# Variants of a minibinder against a Haloferacales pseudouridine synthase

The target was pseudouridine synthase from Haloferacales, possibly a single domain of it.

Target sequence: MSPLRKLVDCDGTPRVTLDKGELGMDGVLDDGEIPAKQRMHVQRLGRGVYVVRAVADGTIPDLPEGIR

Starting binder sequence: SPVFVIVLPSLPKAGEKARDAFILRTAAKLLSAARQAKDTPSIDYESKINVMRELLREMELLEARLSSDPAARAEFNRDADGIREVYREVLRQ

This is the structural model for those sequences.
């Protein structure tokens, strides 16, 4: 899936859509659905460039929640 | 007006072989993201550099969790070297 995403204006709120298939492959989905109260850590690396990671309660802390 | 978004996965709770497979698949996706960032004209030079540094950092974290299986490590290293080459290409821009 291409990392380029359309930025959509929803009543003055900019939004970007994440691919549900990719989220499933990334281990974010629970039985094909977004878990209740799932949060995403968003880091801006530069103009129009973002890195996003799911913050998952109860998962193995094998990777840092933020940048190392 | 598009934005470039990289989604980083969380390592699953799985057996060593399944974990290796996940890491190898993720490394390939990160190399693909590096190539796409390099080739996206709307991303300025500094942002491309930041992407490459972040992707290489993520590769280090994944490598730390990869098993000692030589075939898995060879495959992983090919993708890591690929990202390093993309980074060098960006530096020449």
């Amino acid at each position: 899936m291409s990392p380029l995403r359309k930025l959509v204006d929803c009543d003055g709120t900019p939004r970007v859509t994440l691919d549900k298939g990719e989220l499933g492959m990334d281990g974010v989905l629970d039985d094909g659905e977004i878990p209740a109260k799932q949060r995403m850590h968003v880091q801006r690396l530069g103009r129009g460039v973002y890195v996003v990671r799911a913050v998952a309660d109860g998962t193995i802390p094998d990777l840092p929640e933020g940048i190392r | 007006s598009p934005v470039f978004v990289i989604v980083l996965p969380s390592l699953p709770k799985a057996g060593e072989k399944a974990r290796d497979a996940f890491i190898l698949r993720t490394a390939a996706k990160l190399l693909s993201a590096a190539r796409q960032a390099k080739d996206t004209p709307s991303i300025d030079y500094e942002s491309k550099i930041n992407v490459m540094r972040e992707l290489l950092r993520e590769m280090e974290l994944l490598e730390a969790r990869l098993s000692s299986d030589p075939a898995a490590r060879a495959e992983f290293n090919r993708d890591a070297d690929g990202i390093r080459e993309v980074y060098r290409e960006v530096l020449r821009q």

All structures were predicted, and all differences in binding were computed from them rather than measured.

## 1. F4Y

The binder change F4Y was disfavored by the calculation. In the starting design, F4 on the first strand lay against target P3, L4 and V49 and made backbone hydrogen bonds to target G48 and Y50. The mutant could not be placed reliably, perhaps because this largely nonpolar site accommodated the added hydroxyl poorly.

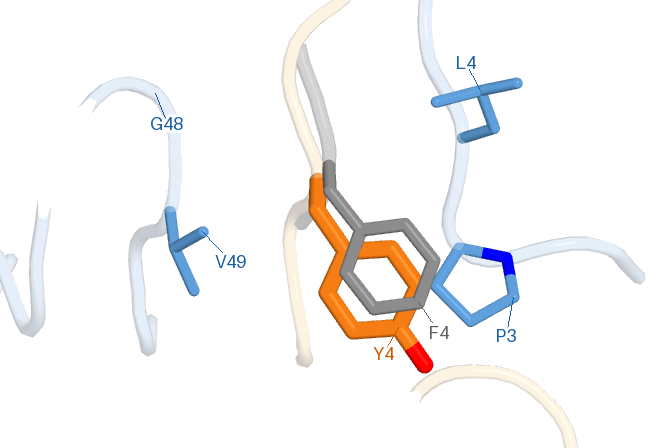
F4Y, with the old side chain in gray, the new one in orange and target P3, L4, G48 and V49 in blue. In every panel, a dashed line is a polar contact in that particular model; a bond that most other predictions lack is treated as absent in the text.

## 2. V3S

The calculation also disfavored V3S relative to the start. This strand valine had hydrogen-bonded to the backbone of target R5 and rested on target G48 and Y50. Serine, which offers less nonpolar surface and a weaker preference for strands, gave no dependable model of the complex.

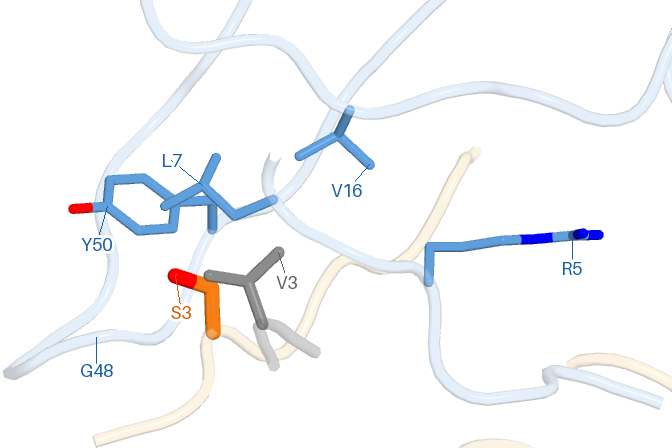
V3S beside target R5, G48 and Y50.

## 3. T40I

T40I was neither favored nor disfavored, so the starting design remained the current lead. Isoleucine in this binder loop settled against target L4, which threonine had only grazed. Binder V3, however, lost its packing with target Y50, possibly offsetting the gain.

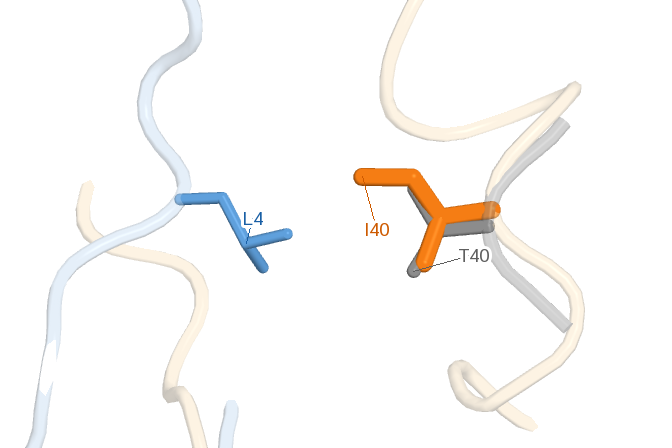
T40I beside target L4.

## 4. F4L

Replacing binder F4 with leucine was disfavored. No reliable arrangement emerged to compare with phenylalanine's packing on target P3, L4 and V49. Hydrophobicity alone was apparently insufficient, and the shorter, branched leucine may have lacked the reach or shape for this site.

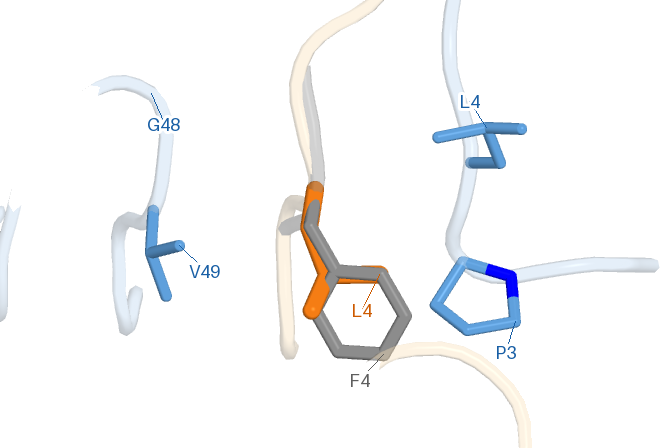
F4L with target P3, L4, G48 and V49.

## 5. P2E

P2E was strongly favored, and this mutant became the current lead. Proline at the start of the strand had scarcely reached target L4 and R5. Glutamate packed against both, and binder S1 gained a backbone hydrogen bond to target L7. Removing proline may have let the strand pairing extend, while a negative charge may have suited the nearby target R5 and K6.

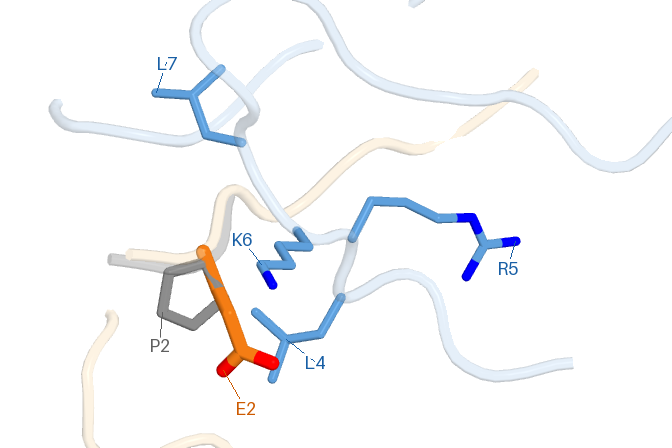
P2E alongside target L4, R5, K6 and L7.

## 6. A33I

The calculation favored A33I, which joined P2E in the current lead. Alanine in the first helix had made no steady target contact, and isoleucine only brushed target P3. Binder I6 gained packing against target V51, so the benefit may have been indirect, through better seating of the strand.

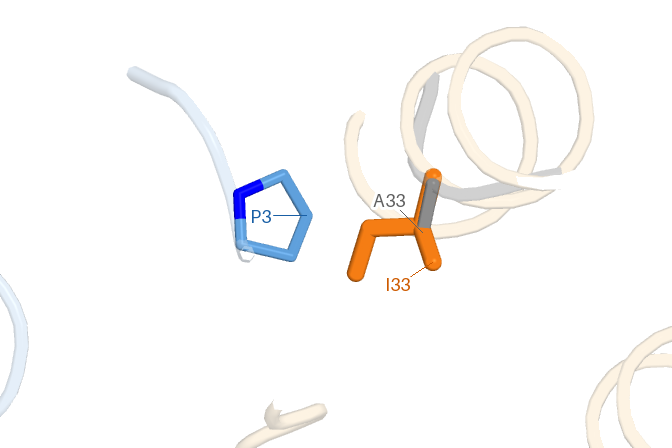
A33I near target P3.

## 7. E2D

E2D made no appreciable difference and was not retained. The shorter aspartate only skimmed target L4, R5 and K6, while binder I33 packed against target P3 and binder R25 gained a hydrogen bond to the backbone of target M25. Glutamate's packing thus seemed less important than its charge or the absence of proline.

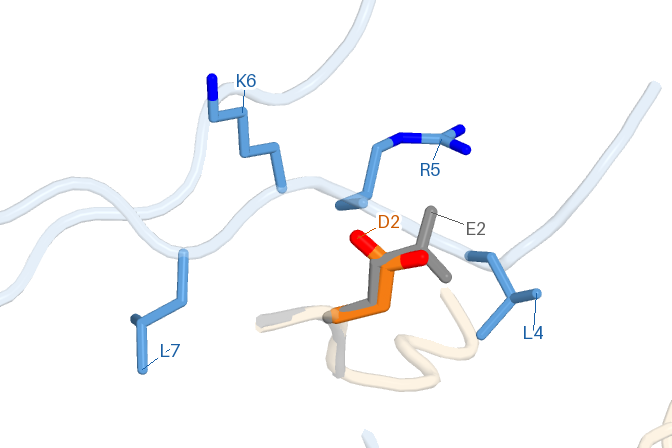
E2D alongside target L4, R5, K6 and L7.

## 8. E2K, V3A, F4M and S47L

The combination of E2K, V3A, F4M and S47L was strongly disfavored. Binder K2 lost packing with target L4 and brought a positive charge beside target R5, while binder A3 lost valine's contacts with target V16 and G48. Binder M4 preserved the contacts of phenylalanine. In the second helix, L47 packed against target L45, G46 and V49, but binder N50 lost its hydrogen bond to the L45 backbone. The losses at positions 2 and 3 were plausible causes, although neither was isolated.

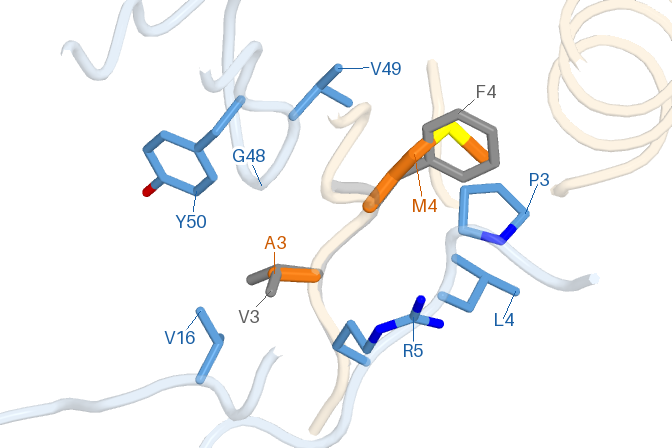
F4M and V3A with target P3, L4, R5, V16, G48, V49 and Y50.

## 9. R57G

The calculation was indifferent to R57G, and the current lead was kept. This arginine in the second helix had made only marginal contact with target G66, and glycine made no steady contact. Binder R25 gained a hydrogen bond to the backbone of target M25, without evident net benefit.

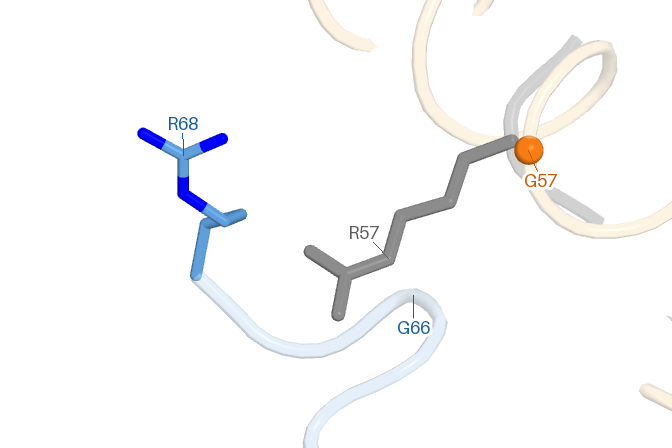
R57G near target G66 and R68.

## 10. L8R

L8R was strongly disfavored. Leucine on the binder strand had packed against target V51 and R53. Arginine kept the backbone hydrogen bond to target V52 but lost the V51 contact and put a positive charge next to R53, whose salt bridge to binder E58 disappeared. Repulsion and lost nonpolar packing probably both contributed.

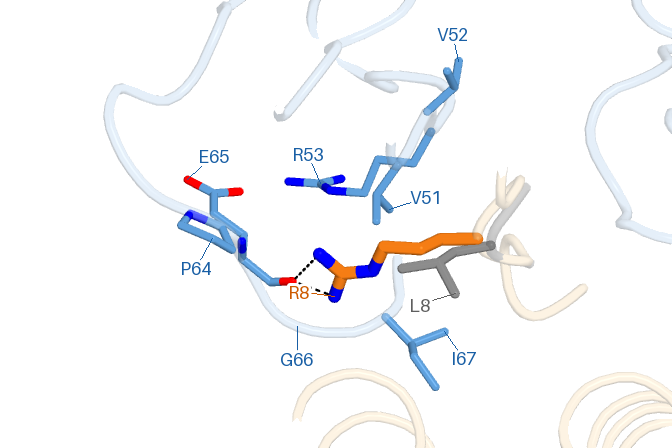
L8R beside target V51, V52 and R53.

## 11. S10P, E16A, R57G and R65K

Together, S10P, E16A, R57G and R65K were favored, and all four entered the current lead. At loop position 10, proline exchanged serine's backbone hydrogen bond to target D26 for packing against target V28. Binder K29 also gained a salt bridge to target E22. Binder A16, G57 and K65 had no steady target contacts. Proline may have helped by stiffening the loop, but its share could not be separated; only R57G had been tested alone, with a neutral result.

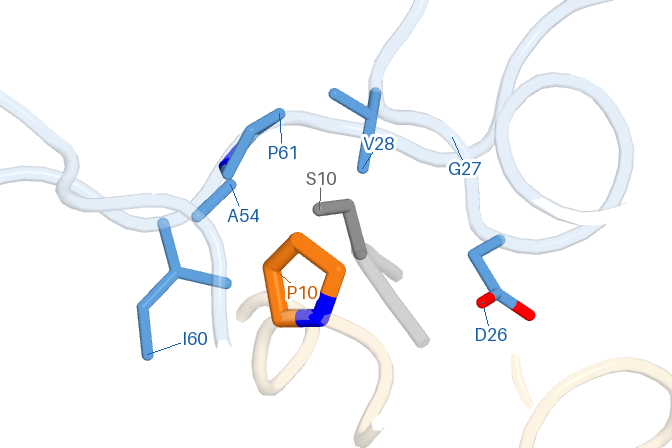
S10P near target D26, G27 and V28.

## 12. V3D

The calculation strongly disfavored V3D. Valine had rested on target G48 and Y50, whereas the mutant had no trustworthy placement. As with serine, a polar side chain seemed ill suited here, and partly burying a charge would be expected to cost more.

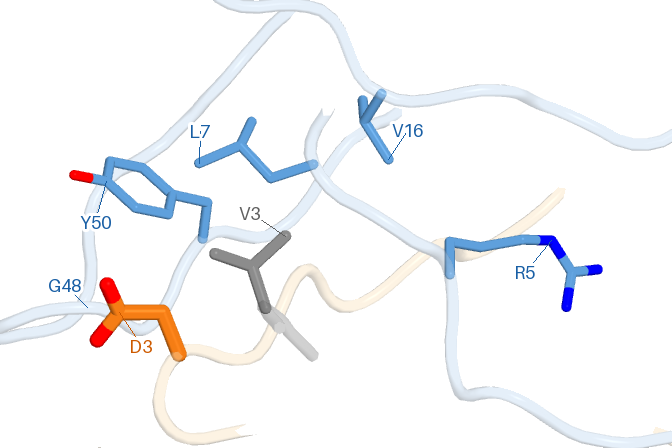
V3D beside target R5, G48 and Y50.

## 13. E2R, L8G, V51W and E58I

The mutant carrying E2R, L8G, V51W and E58I was strongly disfavored, and its binding mode was uncertain. It reversed the charge beside target R5, removed the leucine that lay against target V51 and R53, and eliminated the acid paired with R53. It also added bulk near target L45 and V49. Any of these could have contributed.

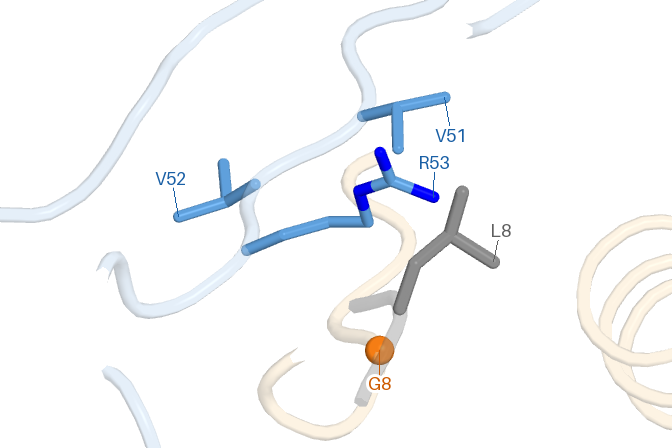
L8G beside target V51, V52 and R53.

## 14. F4Y, P9N, P10H and T40D

Combining F4Y, P9N, P10H and T40D was also strongly disfavored, and no reliable complex was obtained. F4Y had already been disfavored alone. The other changes replaced binder loop residues that had packed against the target: P9 on D26, P10 on V28 and T40 on L4. Their individual costs were unresolved.

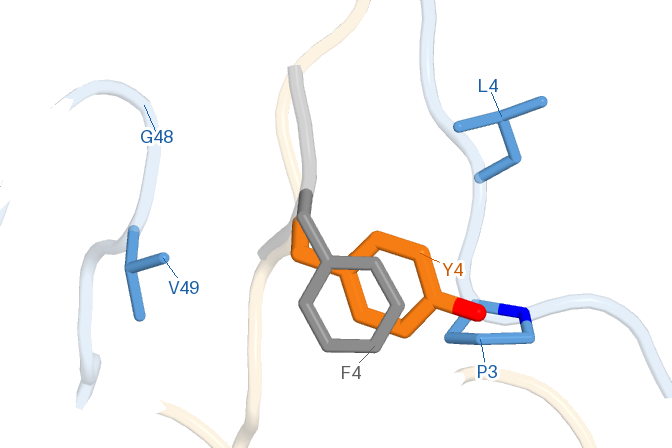
F4Y in the combined mutant, with target P3, L4, G48 and V49.

## 15. I33L

I33L came out about level with the current lead and was not adopted. Leucine packed against target P3, which isoleucine had only brushed, suggesting that closer contact there added little and that either nonpolar side chain served.

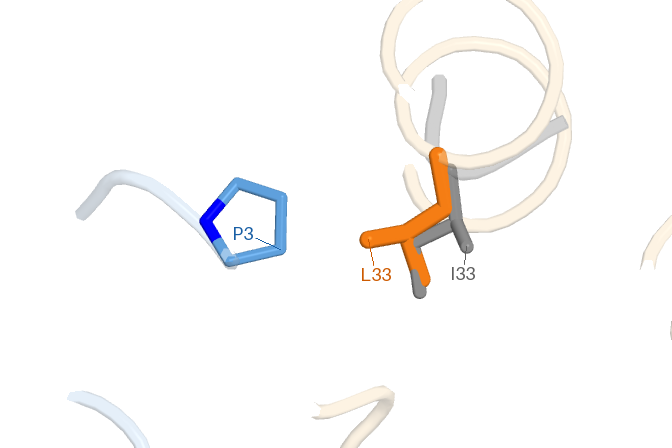
I33L near target P3.

## 16. F4M

F4M alone was neutral in the calculation, and phenylalanine was kept. Methionine reproduced the packing with target P3, L4 and V49 and the backbone hydrogen bonds to target G48 and Y50. Its long, flexible, nonpolar side chain may have adapted to the site in a way that leucine and tyrosine could not.

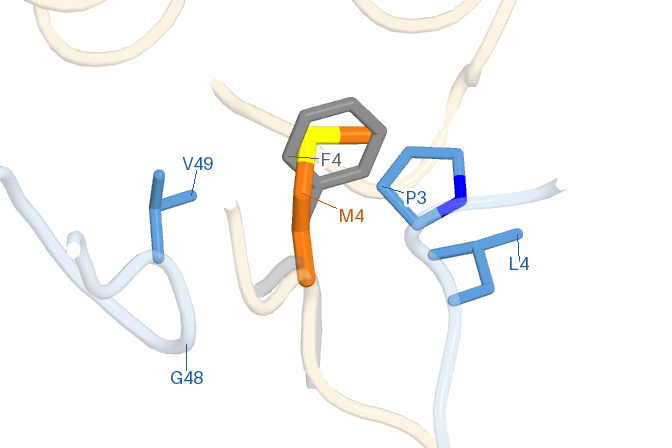
F4M with target P3, L4, G48 and V49.

## 17. D39R

D39R left the prediction essentially unchanged and was not carried forward. Neither residue, at the end of the binder's first helix, contacted the target consistently, which probably explained why the charge reversal was tolerated.

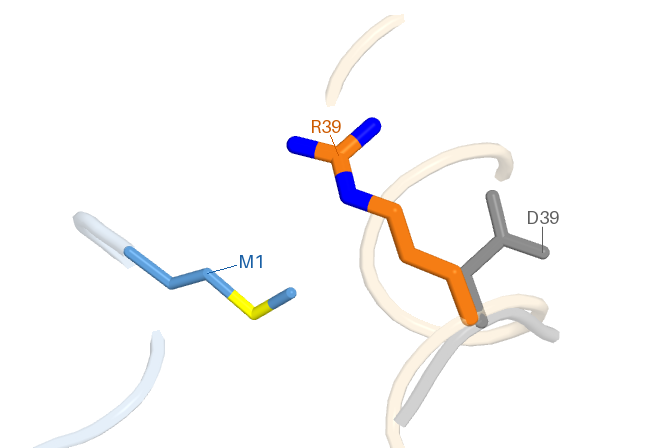
D39R shown with target M1.

## 18. I6E

I6E was strongly disfavored by the calculation. Isoleucine on the strand had made backbone hydrogen bonds to target Y50 and V52 and packed against target V51. The mutant could not be positioned with confidence, plausibly because it forced a charge into a nonpolar contact within the paired strands.

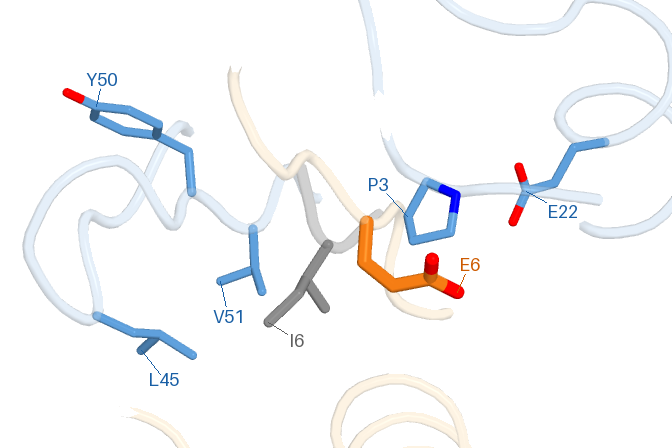
I6E among target P3, E22, L45, Y50 and V51.

## 19. V3M, P9R, D44L and V51Y

The calculation strongly disfavored the set V3M, P9R, D44L and V51Y. Binder V3 had packed against target G48 and Y50, and binder P9 against target D26, whereas binder D44 and V51 had made only glancing contacts. Larger side chains may have crowded the interface, but without a dependable structure the contacts could not explain the result.

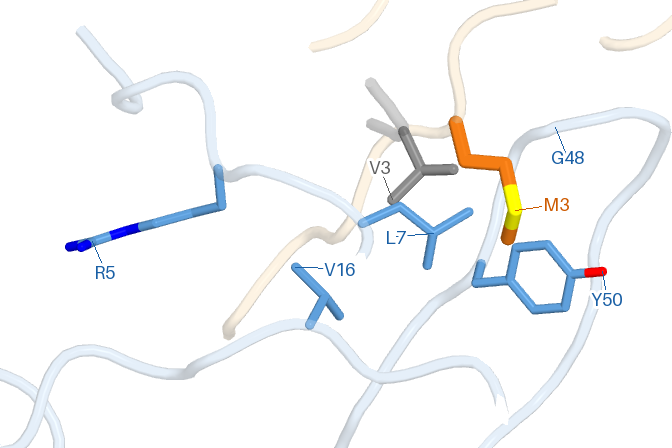
V3M beside target R5, G48 and Y50.

## Final design and target preferences

The best design was mutant 11, which carried P2E, S10P, E16A, A33I, R57G and R65K. It was strongly favored over the start, and its interface was predicted with confidence.

Final binder sequence: SEVFVIVLPPLPKAGAKARDAFILRTAAKLLSIARQAKDTPSIDYESKINVMRELLGEMELLEAKLSSDPAARAEFNRDADGIREVYREVLRQ

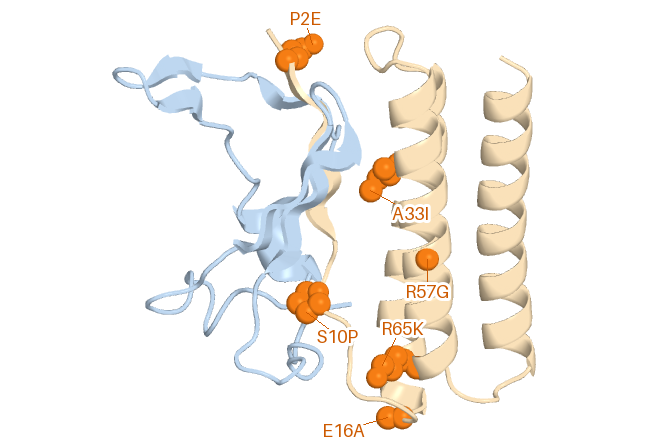
The final complex, with the target in pale blue, the binder in pale orange and side chains that differ from the start as orange spheres.

The predictions favored a binder whose first strand paired, backbone to backbone, with two target segments, P3 to L7 and G48 to V52. Nonpolar side chains at binder positions 3, 4, 6 and 8 appeared to carry this interface: valine at 3, phenylalanine or methionine at 4, isoleucine at 6 and leucine at 8. Position 2, near target R5, did best with an acidic residue in place of proline.

Around the strand, the favored designs had isoleucine or leucine at binder position 33. The final design also placed loop prolines against target D26 and V28, and formed salt bridges from binder K29 to target E22 and D26 and from binder E58 to target R53, although these features were not tested singly. Binder positions 39, 40 and 57 tolerated the single changes tried.

The calculation argued against polar or charged residues at binder position 3, tyrosine or leucine at 4, a negative charge at 6, and a positive charge at 8 beside target R53.